# Interface substitutions in an antibody Fv against anthranilate synthase component 2

The site on anthranilate synthase component 2 posed a problem of mixed chemistry. Its loops and strands presented aliphatic and aromatic side chains among hydroxyls, amides and a lysine, so an antibody had to cover nonpolar surface without leaving the neighbouring polar groups buried and unpaired.

Target sequence: MILIIDNYDSFTYNLVQYVGNLGYIPIIYRNDQISIQDIEKLQPDKIIISPGPGSPLDAGISVEIIKFFGPKIPILGVCLGHQSIGYAYGCNIVKSNNLMHGKVSKIYHNQKGIFRNLISPIIATRYHSLVIQRESIVDDLEITAWTSDNIIMACNHRKYPKVYGVQFHPESILTQFGQIIIQNFLELDLTW

Starting Fv: VH: EVQLVQSGAEVKKPGSSVKVSCKASGGSLRNLLISWVRQAPGQGLEWMGVILLTGGRPNYAQKFQGRVTITADESTSTAYMELSSLRSEDTAVYYCARLNLSSLALDYWGQGTLVTVSS VL: NFMLTQPHSVSESPGKTVTISCTRSSGEGEIDLLQWYQQRPGSAPTTVIYENDERPSGVPDRFSGSIDSSSNSASLTISGLKTEDEADYYCQSVDVKKDIGVFGGGTKLTVL

Predicted structure:
């Protein structure tokens, strides 16, 4: 069962549909409708943290989920979820030099983990005004995808290797290989 | 170099359904996005929806949500558009076209399928 | 969704230059990644401009595209107008957040 934390994103349904189409059972709660204790009782196999408005400070329980469950359970953070991962582990979240409202970009990646068996670059959709500040990246977070102008597009925790963030939207039909990226995450083995 | 060949013209009664096919050939068919566009006589182009030909979730324009079903059969490289509860206003030429992922342009078009809805 | 608005018709004499406008409605986002299609009677549309100002192979360089951020609009310009340019012209973009395409209403170009 896959727990999806909805950060009040208008299109969280796209993530739910991809998870279901891949044969997994999605369970959805909004970021203010579930506690850490509720998640412990639920015992999800994996957690996905949705896009949403605002900064990680506006993402309800998302940052706490990342801190508490990141060592235990695979986590994928999408857009705001990615920013929440950066924030949770000590990076700064700042306004992008260029606002990305409804555009596509080439995303270069390391061809490992969630990007395994994919060409680089890929085309992906972007809907963000905030990014993880490159200069604030911590030793425990690896940059795993980027734009040609060095905007961080994905990260992976070095100590908790099943914790991934993506700044772009794999749930968009316009993101090349988006379903495969989600599938690669869902096929990760559980680790402690 | 991608070619899109659609099924033939159809005449339908109000309240019925129509299913138009779009067979892709040539070029690389991986990551092929097929969009459906219609054009009523003397009218402009209307975007209906899009699907990845190798399977996956279709995406529909709001106007057609609930009446249109877009599917794909990867084994035959064919996309389908089914429109239900037909009305006379649904009389149109229905096109399939490839949505180019890099440019977001419809760069290869099928020949079109005329669907006539009449009593 | 946003809307794309085009003039219903334009006309001009052979050899002259015509410009067809396409204006994006207000709301989130600016005009970008704008396509232009030519459609002759009885035929499927064909691309004449993509990505605001790029021409597909085989399209004459007298066709050009541009965008203007201040007016949130795009323009298709056809110079050296020929009688074979008489067609309907549609602009198109994609609402990338909703993964749907948006067409303008179309412009009939008459070459007198």
């Amino acid at each position: 069962m896959i727990l999806i934390i909805d950060n009040y994103d208008s299109f969280t349904y796209n993530l739910v549909q991809y998870v279901g189409n891949l044969g997994y059972i999605p369970i959805i709660y909004r970021n203010d409708q579930i506690s850490i204790q509720d998640i412990e009782k639920l015992q999800p196999d994996k957690i996905i943290i949705s896009p949403g408005p605002g900064s990680p400070l506006d993402a309800g329980i998302s940052v706490e989920i990342i801190k508490f469950f990141g060592p235990k359970i695979p986590i994928l953070g999408v857009c705001l979820g990615h920013q929440s991962i950066g924030y949770a582990y000590g990076c700064n979240i700042v306004k992008s030099n260029n606002l990305m409202h409804g555009k596509v970009s080439k995303i270069y990646h390391n061809q490992k983990g969630i990007f395994r068996n994919l060409i680089s670059p890929i085309i992906a959709t972007r809907y963000h005004s905030l990014v993880i500040q490159r200069e604030s990246i911590v030793d425990d977070l690896e940059i795993t995808a980027w734009t040609s102008d060095n905007i961080i597009m994905a990260c992976n925790h070095r100590k908790y290797p099943k914790v991934y963030g993506v700044q772009f939207h794999p749930e968009s039909i316009l993101t090349q290989f988006g379903q495969i990226i989600i599938q690669n995450f869902l096929e990760l083995d559980l680790t402690w | 170099e991608v070619q899109l060949v659609q099924s033939g013209a159809e005449v339908k009664k109000p309240g019925s359904s129509v299913k138009v096919s779009c067979k892709a050939s040539g070029g690389s068919l991986r990551n092929l996005l097929i969009s459906w566009v219609r054009q009523a006589p003397g009218q402009g182009l209307e975007w209906m929806g899009v699907i990845l030909l190798t399977g996956g979730r279709p995406n529909y324009a709001q106007k057609f949500q609930g009446r249109v079903t877009i599917t794909a059969d990867e084994s035959t490289s064919t996309a389908y558009m089914e429109l239900s509860s037909l009305r006379s206003e649904d009389t149109a030429v229905y096109y399939c076209a490839r949505l180019n992922l890099s440019s977001l342009a419809l760069d290869y078009w099928g020949q079109g399928t005329l669907v006539t809805v009449s009593s | 969704n946003f809307m794309l608005t085009q003039p219903h018709s334009v006309s001009e004499s052979p050899g002259k230059t015509v410009t067809i406008s396409c204006t994006r409605s207000s709301g989130e986002g600016e005009i970008d990644l704008l396509q232009w299609y030519q459609q002759r009677p009885g035929s499927a549309p064909t691309t004449v401009i993509y990505e605001n100002d790029e021409r597909p192979s085989g399209v004459p360089d007298r066709f050009s595209g541009s965008i203007d951020s201040s007016s949130n609009s795009a323009s298709l310009t056809i110079s050296g107008l020929k009688t074979e340019d008489e067609a309907d012209y549609y602009c198109q973009s994609v609402d990338v957040k909703k993964d749907i395409g948006v067409f303008g209403g179309g412009t009939k170009l008459t070459v007198l």

Residues were numbered sequentially along each chain, not by an antibody scheme. In the starting model, the heavy chain reached target Ile123, Ile173, Leu174 and Phe177, while the light chain extended from target Ser172 to Phe11, Lys103 and Tyr127. Nothing was measured in the laboratory: all structures and outcomes were computed predictions. Each design was made from and compared with the reference, the best design up to that point, which was initially the starting Fv.

## 1. Light-chain lysine 98 to arginine

With light-chain lysine 98 changed to arginine, predicted binding stayed put. This CDR-L3 residue lay against target Phe11 before and after the substitution. Both side chains offer an aromatic ring a hydrocarbon stem and a positive tip, which may explain their equivalence. Lysine was kept.

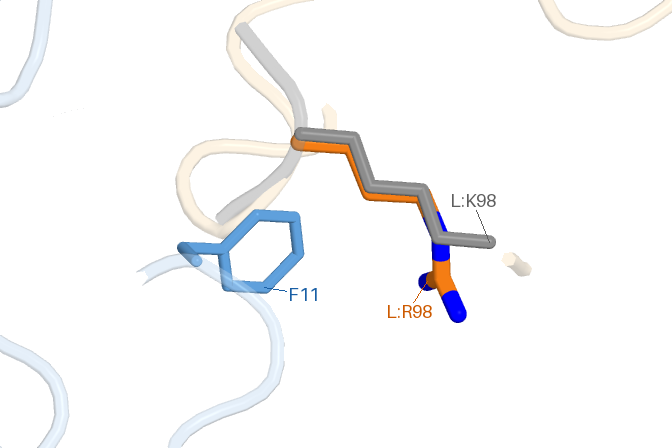
Light-chain lysine 98 (gray) to arginine (orange), with target Phe11 in blue. These views use one predicted model apiece and draw its polar contacts as dashes; the discussion ignores those that don't recur across predictions.

## 2. Heavy-chain leucine 101 to glutamine

Introducing glutamine for heavy-chain leucine 101 gave no real shift in modelled binding. From CDR-H3, leucine had touched target Ile123, Leu174 and Gln176, whereas glutamine reached only Gln176. Packing was also lost between heavy-chain Leu104 and target Leu174, and between light-chain Asp32 and target Lys103. These contacts apparently contributed little, or their loss was offset. The reference was unchanged.

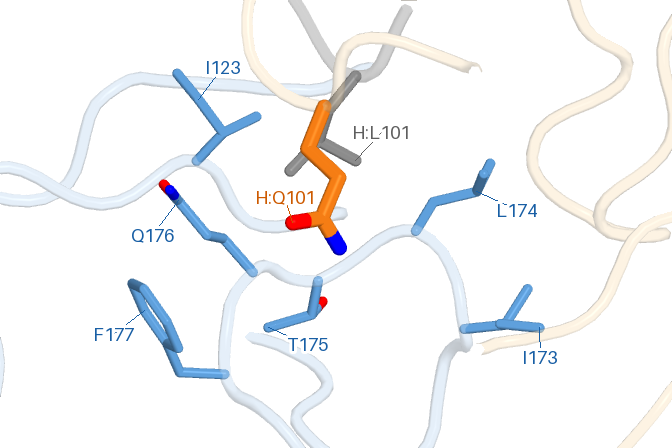
Heavy-chain leucine 101 to glutamine, with target Ile123, Leu174 and Gln176.

## 3. Light-chain valine 96 to tyrosine

The light-chain valine 96 to tyrosine variant showed greatly reduced predicted binding. Valine, in CDR-L3, had nestled among target Gly102, Thr125 and Leu174. With tyrosine, the complex could not be modelled reliably, so no new contacts could be assigned. A large, rigid ring may not have fitted so close to the target's backbone. Valine was retained.

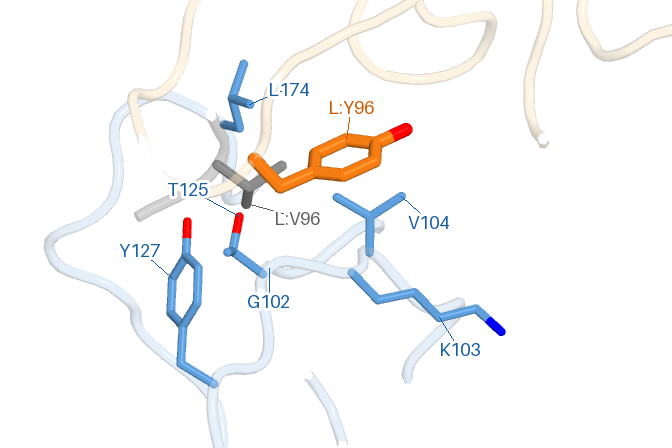
Light-chain valine 96 to tyrosine, with target Gly102, Thr125, Tyr127 and Leu174.

## 4. Heavy-chain glycine 55 to glutamate

Modelled in complex with the target, the heavy-chain glycine 55 to glutamate variant seemed no different as a binder. Glycine, in CDR-H2, had only grazed target Gln179, and glutamate made fuller contact. Heavy-chain Leu52 also reached target Ile173, while heavy-chain Arg57 exchanged its contact with target Gln17 for a hydrogen bond to target Tyr18. The rearrangement brought no evident net benefit and was not carried forward.

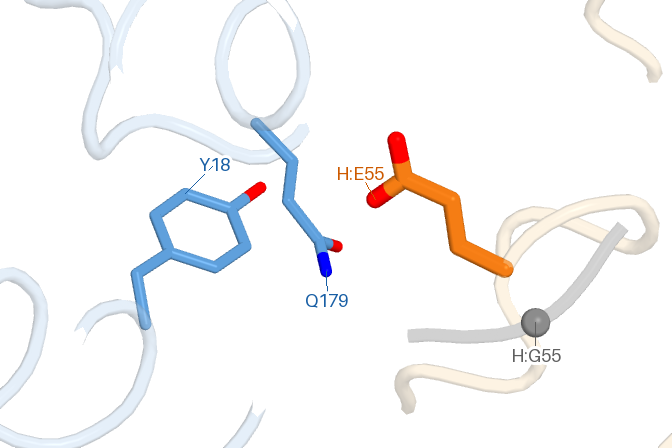
Heavy-chain glycine 55 to glutamate, with target Tyr18 and Gln179.

## 5. Heavy-chain leucine 101 to phenylalanine

With heavy-chain leucine 101 changed to phenylalanine, predicted binding went up. The ring preserved leucine's contacts with target Ile123, Leu174 and Gln176 and added Thr175. Its broad, flat face probably covered more of the patch formed by the target's strand and loop than a smaller or polar side chain could. This design became the reference.

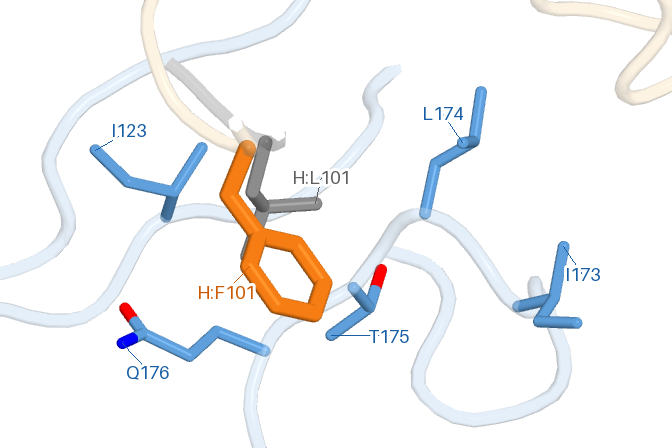
Heavy-chain leucine 101 to phenylalanine, with target Ile123, Leu174, Thr175 and Gln176.

## 6. Heavy-chain serine 102 to threonine

Introducing threonine for heavy-chain serine 102 produced no appreciable shift in computed binding. Either residue at this CDR-H3 position rested on target Ile123. Threonine kept the hydroxyl and added a methyl group but found no further partner, and serine stayed in the reference.

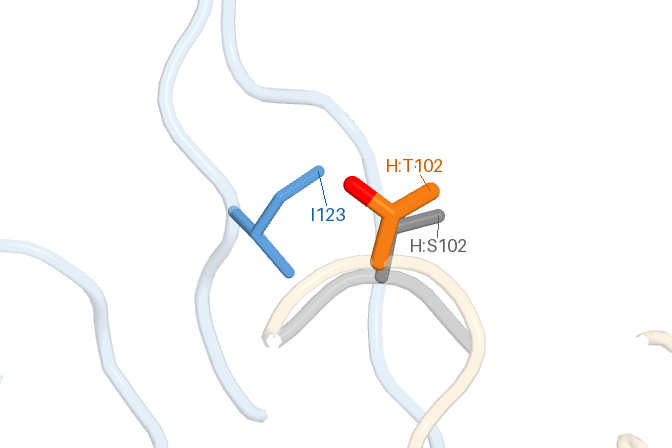
Heavy-chain serine 102 to threonine, with target Ile123.

## 7. Light-chain lysine 97 to serine

The light-chain lysine 97 to serine variant showed essentially unchanged predicted binding. Lysine, in CDR-L3, had spanned target Phe11 and Tyr127. The shorter serine touched only Tyr127, and light-chain Val96 lost the contact it made with that tyrosine in the reference. Neither lysine's reach nor its charge therefore appeared essential. The substitution was not adopted.

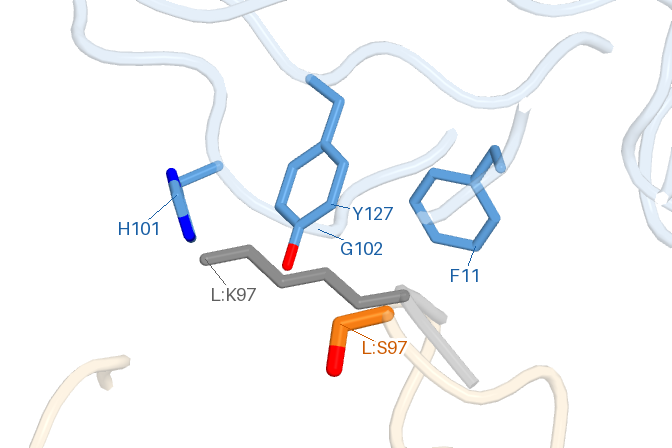
Light-chain lysine 97 to serine, with target Phe11 and Tyr127.

## 8. Heavy-chain leucine 33 to isoleucine

In the modelled complex, the heavy-chain leucine 33 to isoleucine variant seemed a weaker binder. Both isomers contacted target Ile173 from CDR-H1, and heavy-chain Arg57 even gained a contact with target Asn14 and a hydrogen bond to the backbone of target Glu171. The contacts thus did not explain the decline, although branching nearer the backbone may have altered the local fit. Leucine was retained.

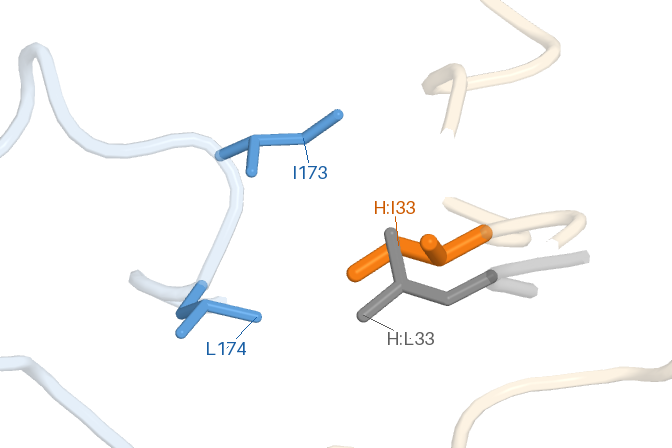
Heavy-chain leucine 33 to isoleucine, with target Ile173 and Leu174.

## 9. Light-chain aspartate 32 to glutamate

When light-chain aspartate 32 became glutamate, predicted binding held steady. The salt bridge from this CDR-L1 position to target Lys103 persisted, and the longer side chain also lay against the lysine. The charge pair evidently accommodated either length, and aspartate was kept.

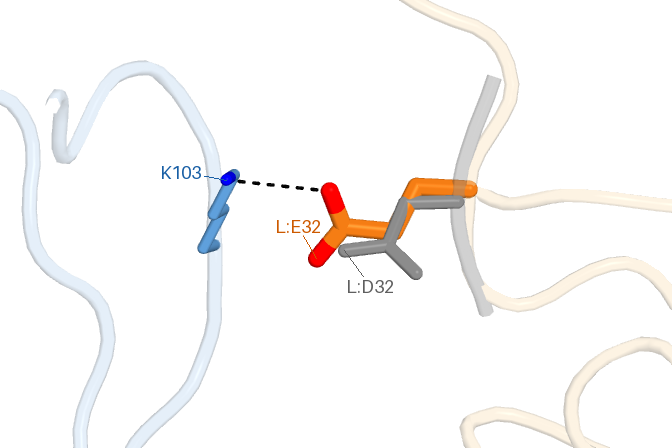
Light-chain aspartate 32 to glutamate, with target Lys103.

## 10. Heavy-chain valine 50 to isoleucine

Introducing isoleucine for heavy-chain valine 50 left modelled binding about where it was. This CDR-H2 position kept its nonpolar contact with target Ile173, but light-chain Asp99 lost its hydrogen bond to the backbone of that same residue. The extra carbon appeared to be tolerated without net gain, so the reference stood.

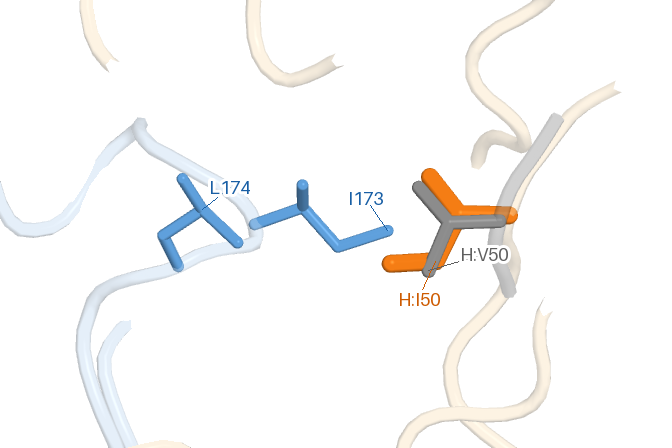
Heavy-chain valine 50 to isoleucine, with target Ile173 and Leu174.

## 11. Heavy-chain isoleucine 51 to threonine

The heavy-chain isoleucine 51 to threonine variant showed much the same computed binding as the reference. Both CDR-H2 residues only brushed target Ile173, which probably explained why a smaller, more polar side chain mattered little. Heavy-chain Arg57 picked up a contact with target Asn14. The substitution was not carried forward.

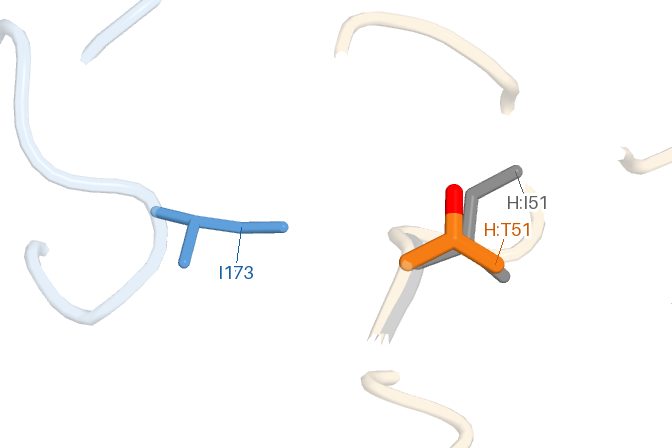
Heavy-chain isoleucine 51 to threonine, with target Ile173.

## 12. Light-chain aspartate 32 to asparagine

Modelled with the target, the light-chain aspartate 32 to asparagine variant seemed neither a stronger nor a weaker binder. The neutral amide gave up the salt bridge and scarcely reached target Lys103, and light-chain Val96 lost contact with target Tyr127. The charge pair apparently added little, perhaps because pairing only just repaid the cost of displacing water. Aspartate remained.

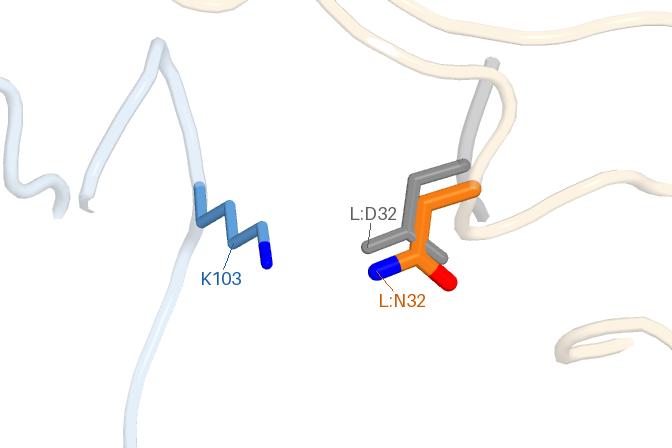
Light-chain aspartate 32 to asparagine, with target Lys103.

## 13. Light-chain valine 96 to methionine

With light-chain valine 96 changed to methionine, predicted binding stayed level. Methionine maintained the contacts with target Gly102, Thr125 and Leu174 but not the one with Tyr127. Set beside the tyrosine result, this suggested that the site could accept a longer side chain if it was flexible and nonpolar. Valine was kept.

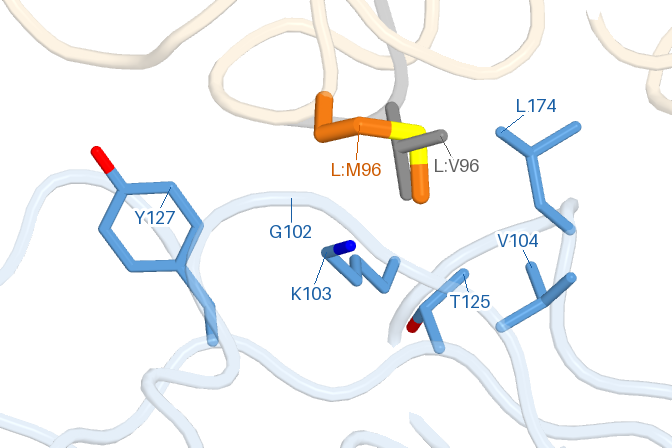
Light-chain valine 96 to methionine, with target Gly102, Thr125, Tyr127 and Leu174.

## 14. Light-chain aspartate 99 to glutamate

Introducing glutamate for light-chain aspartate 99 gave an improvement in predicted binding. From CDR-L3, both acids formed hydrogen bonds to target Ser172 and the backbone of Ile173, and both lay against target Ile173 and Leu174. The additional methylene may have let the carboxylate reach the same partners with less strain.

Heavy-chain Arg57 gained a contact with target Asn14 and a hydrogen bond to the backbone of target Glu171. However, the same gains had accompanied a decline in design 8, so they were not a sufficient explanation. This design, carrying heavy-chain Phe101 and light-chain Glu99, became the reference.

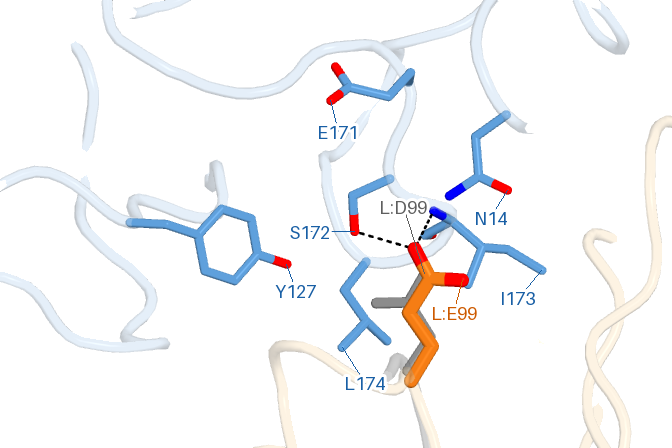
Light-chain aspartate 99 to glutamate, with target Asn14, Glu171, Ser172, Ile173 and Leu174.

## 15. Light-chain glutamate 28 to aspartate

The light-chain glutamate 28 to aspartate variant showed no notable change in modelled binding. Neither acid at this CDR-L1 position made a persistent contact with the target, so shortening the side chain while keeping its charge had little to disturb. Glutamate was retained.

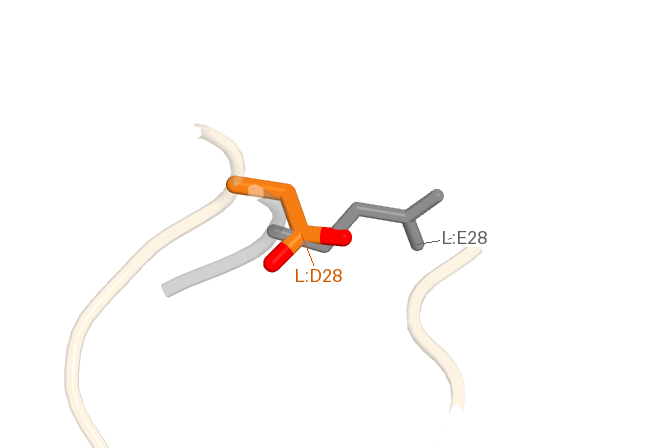
Light-chain glutamate 28 to aspartate, with no target residue near enough to be drawn.

## 16. Heavy-chain phenylalanine 101 to glutamine

Modelled in the complex, the heavy-chain phenylalanine 101 to glutamine variant seemed a weaker binder. Glutamine kept target Gln176 but lost Ile123, Leu174 and Thr175. Gains elsewhere did not compensate: heavy-chain Asn31 formed a hydrogen bond to the backbone of target Phe177, and heavy-chain Leu52 and Arg57 reached target Ile173 and Tyr18, respectively. Since glutamine had matched leucine in design 2, the decline probably reflected an advantage specific to the ring. Phenylalanine was kept.

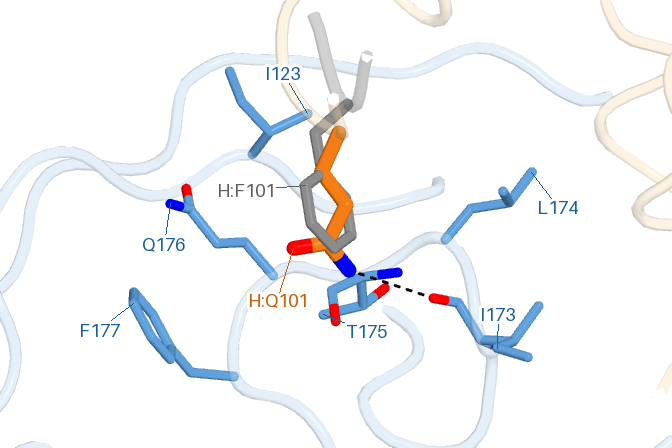
Heavy-chain phenylalanine 101 to glutamine, with target Ile123, Leu174, Thr175 and Gln176.

## 17. Heavy-chain asparagine 31 to serine

When heavy-chain asparagine 31 became serine, predicted binding hardly moved. Asparagine, in CDR-H1, had touched target Gln176 and Phe177, whereas serine met only Phe177. The lost contact appeared dispensable, and the reference was unchanged.

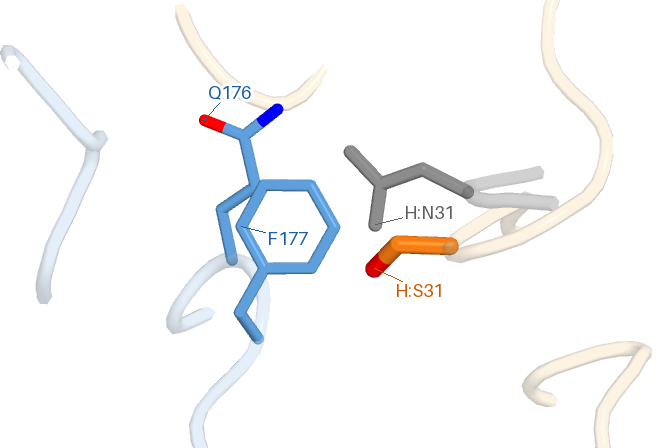
Heavy-chain asparagine 31 to serine, with target Gln176 and Phe177.

## The resulting Fv and the preferences of the site

Design 14 was the best overall. It combined heavy-chain leucine 101 to phenylalanine with light-chain aspartate 99 to glutamate. Its predicted binding was far better than that of the starting Fv, and its interface was modelled with confidence.

Final Fv: VH: EVQLVQSGAEVKKPGSSVKVSCKASGGSLRNLLISWVRQAPGQGLEWMGVILLTGGRPNYAQKFQGRVTITADESTSTAYMELSSLRSEDTAVYYCARLNFSSLALDYWGQGTLVTVSS VL: NFMLTQPHSVSESPGKTVTISCTRSSGEGEIDLLQWYQQRPGSAPTTVIYENDERPSGVPDRFSGSIDSSSNSASLTISGLKTEDEADYYCQSVDVKKEIGVFGGGTKLTVL

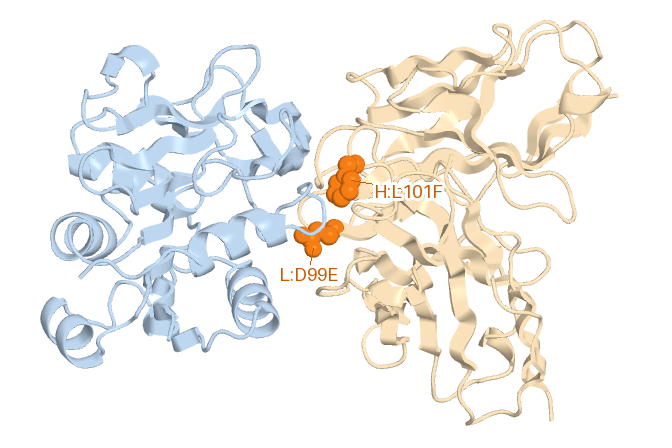
The whole final complex, with the target in pale blue, the Fv in pale orange and the side chains that differ from the start as orange spheres.

The predictions favored an interface centred on the target loop from Ser172 to Phe177. At heavy-chain position 101, phenylalanine linked that loop to target Ile123 and outperformed leucine and glutamine. At light-chain position 99, glutamate was preferred to aspartate as the partner of target Ser172 and the Ile173 backbone. The side chain of target Ile173 was suited by leucine at heavy-chain position 33 and by valine or isoleucine at heavy-chain position 50. Light-chain position 96 accepted a compact or flexible nonpolar residue, valine or methionine.

Charge appeared dispensable at light-chain positions 32 and 97, and the single substitutions at light-chain 28 and 98 and heavy-chain 31, 51, 55 and 102 made little predicted difference. The models argued against giving up the ring at heavy-chain 101, against isoleucine at heavy-chain 33 and, most strongly, against the bulky, rigid tyrosine at light-chain 96.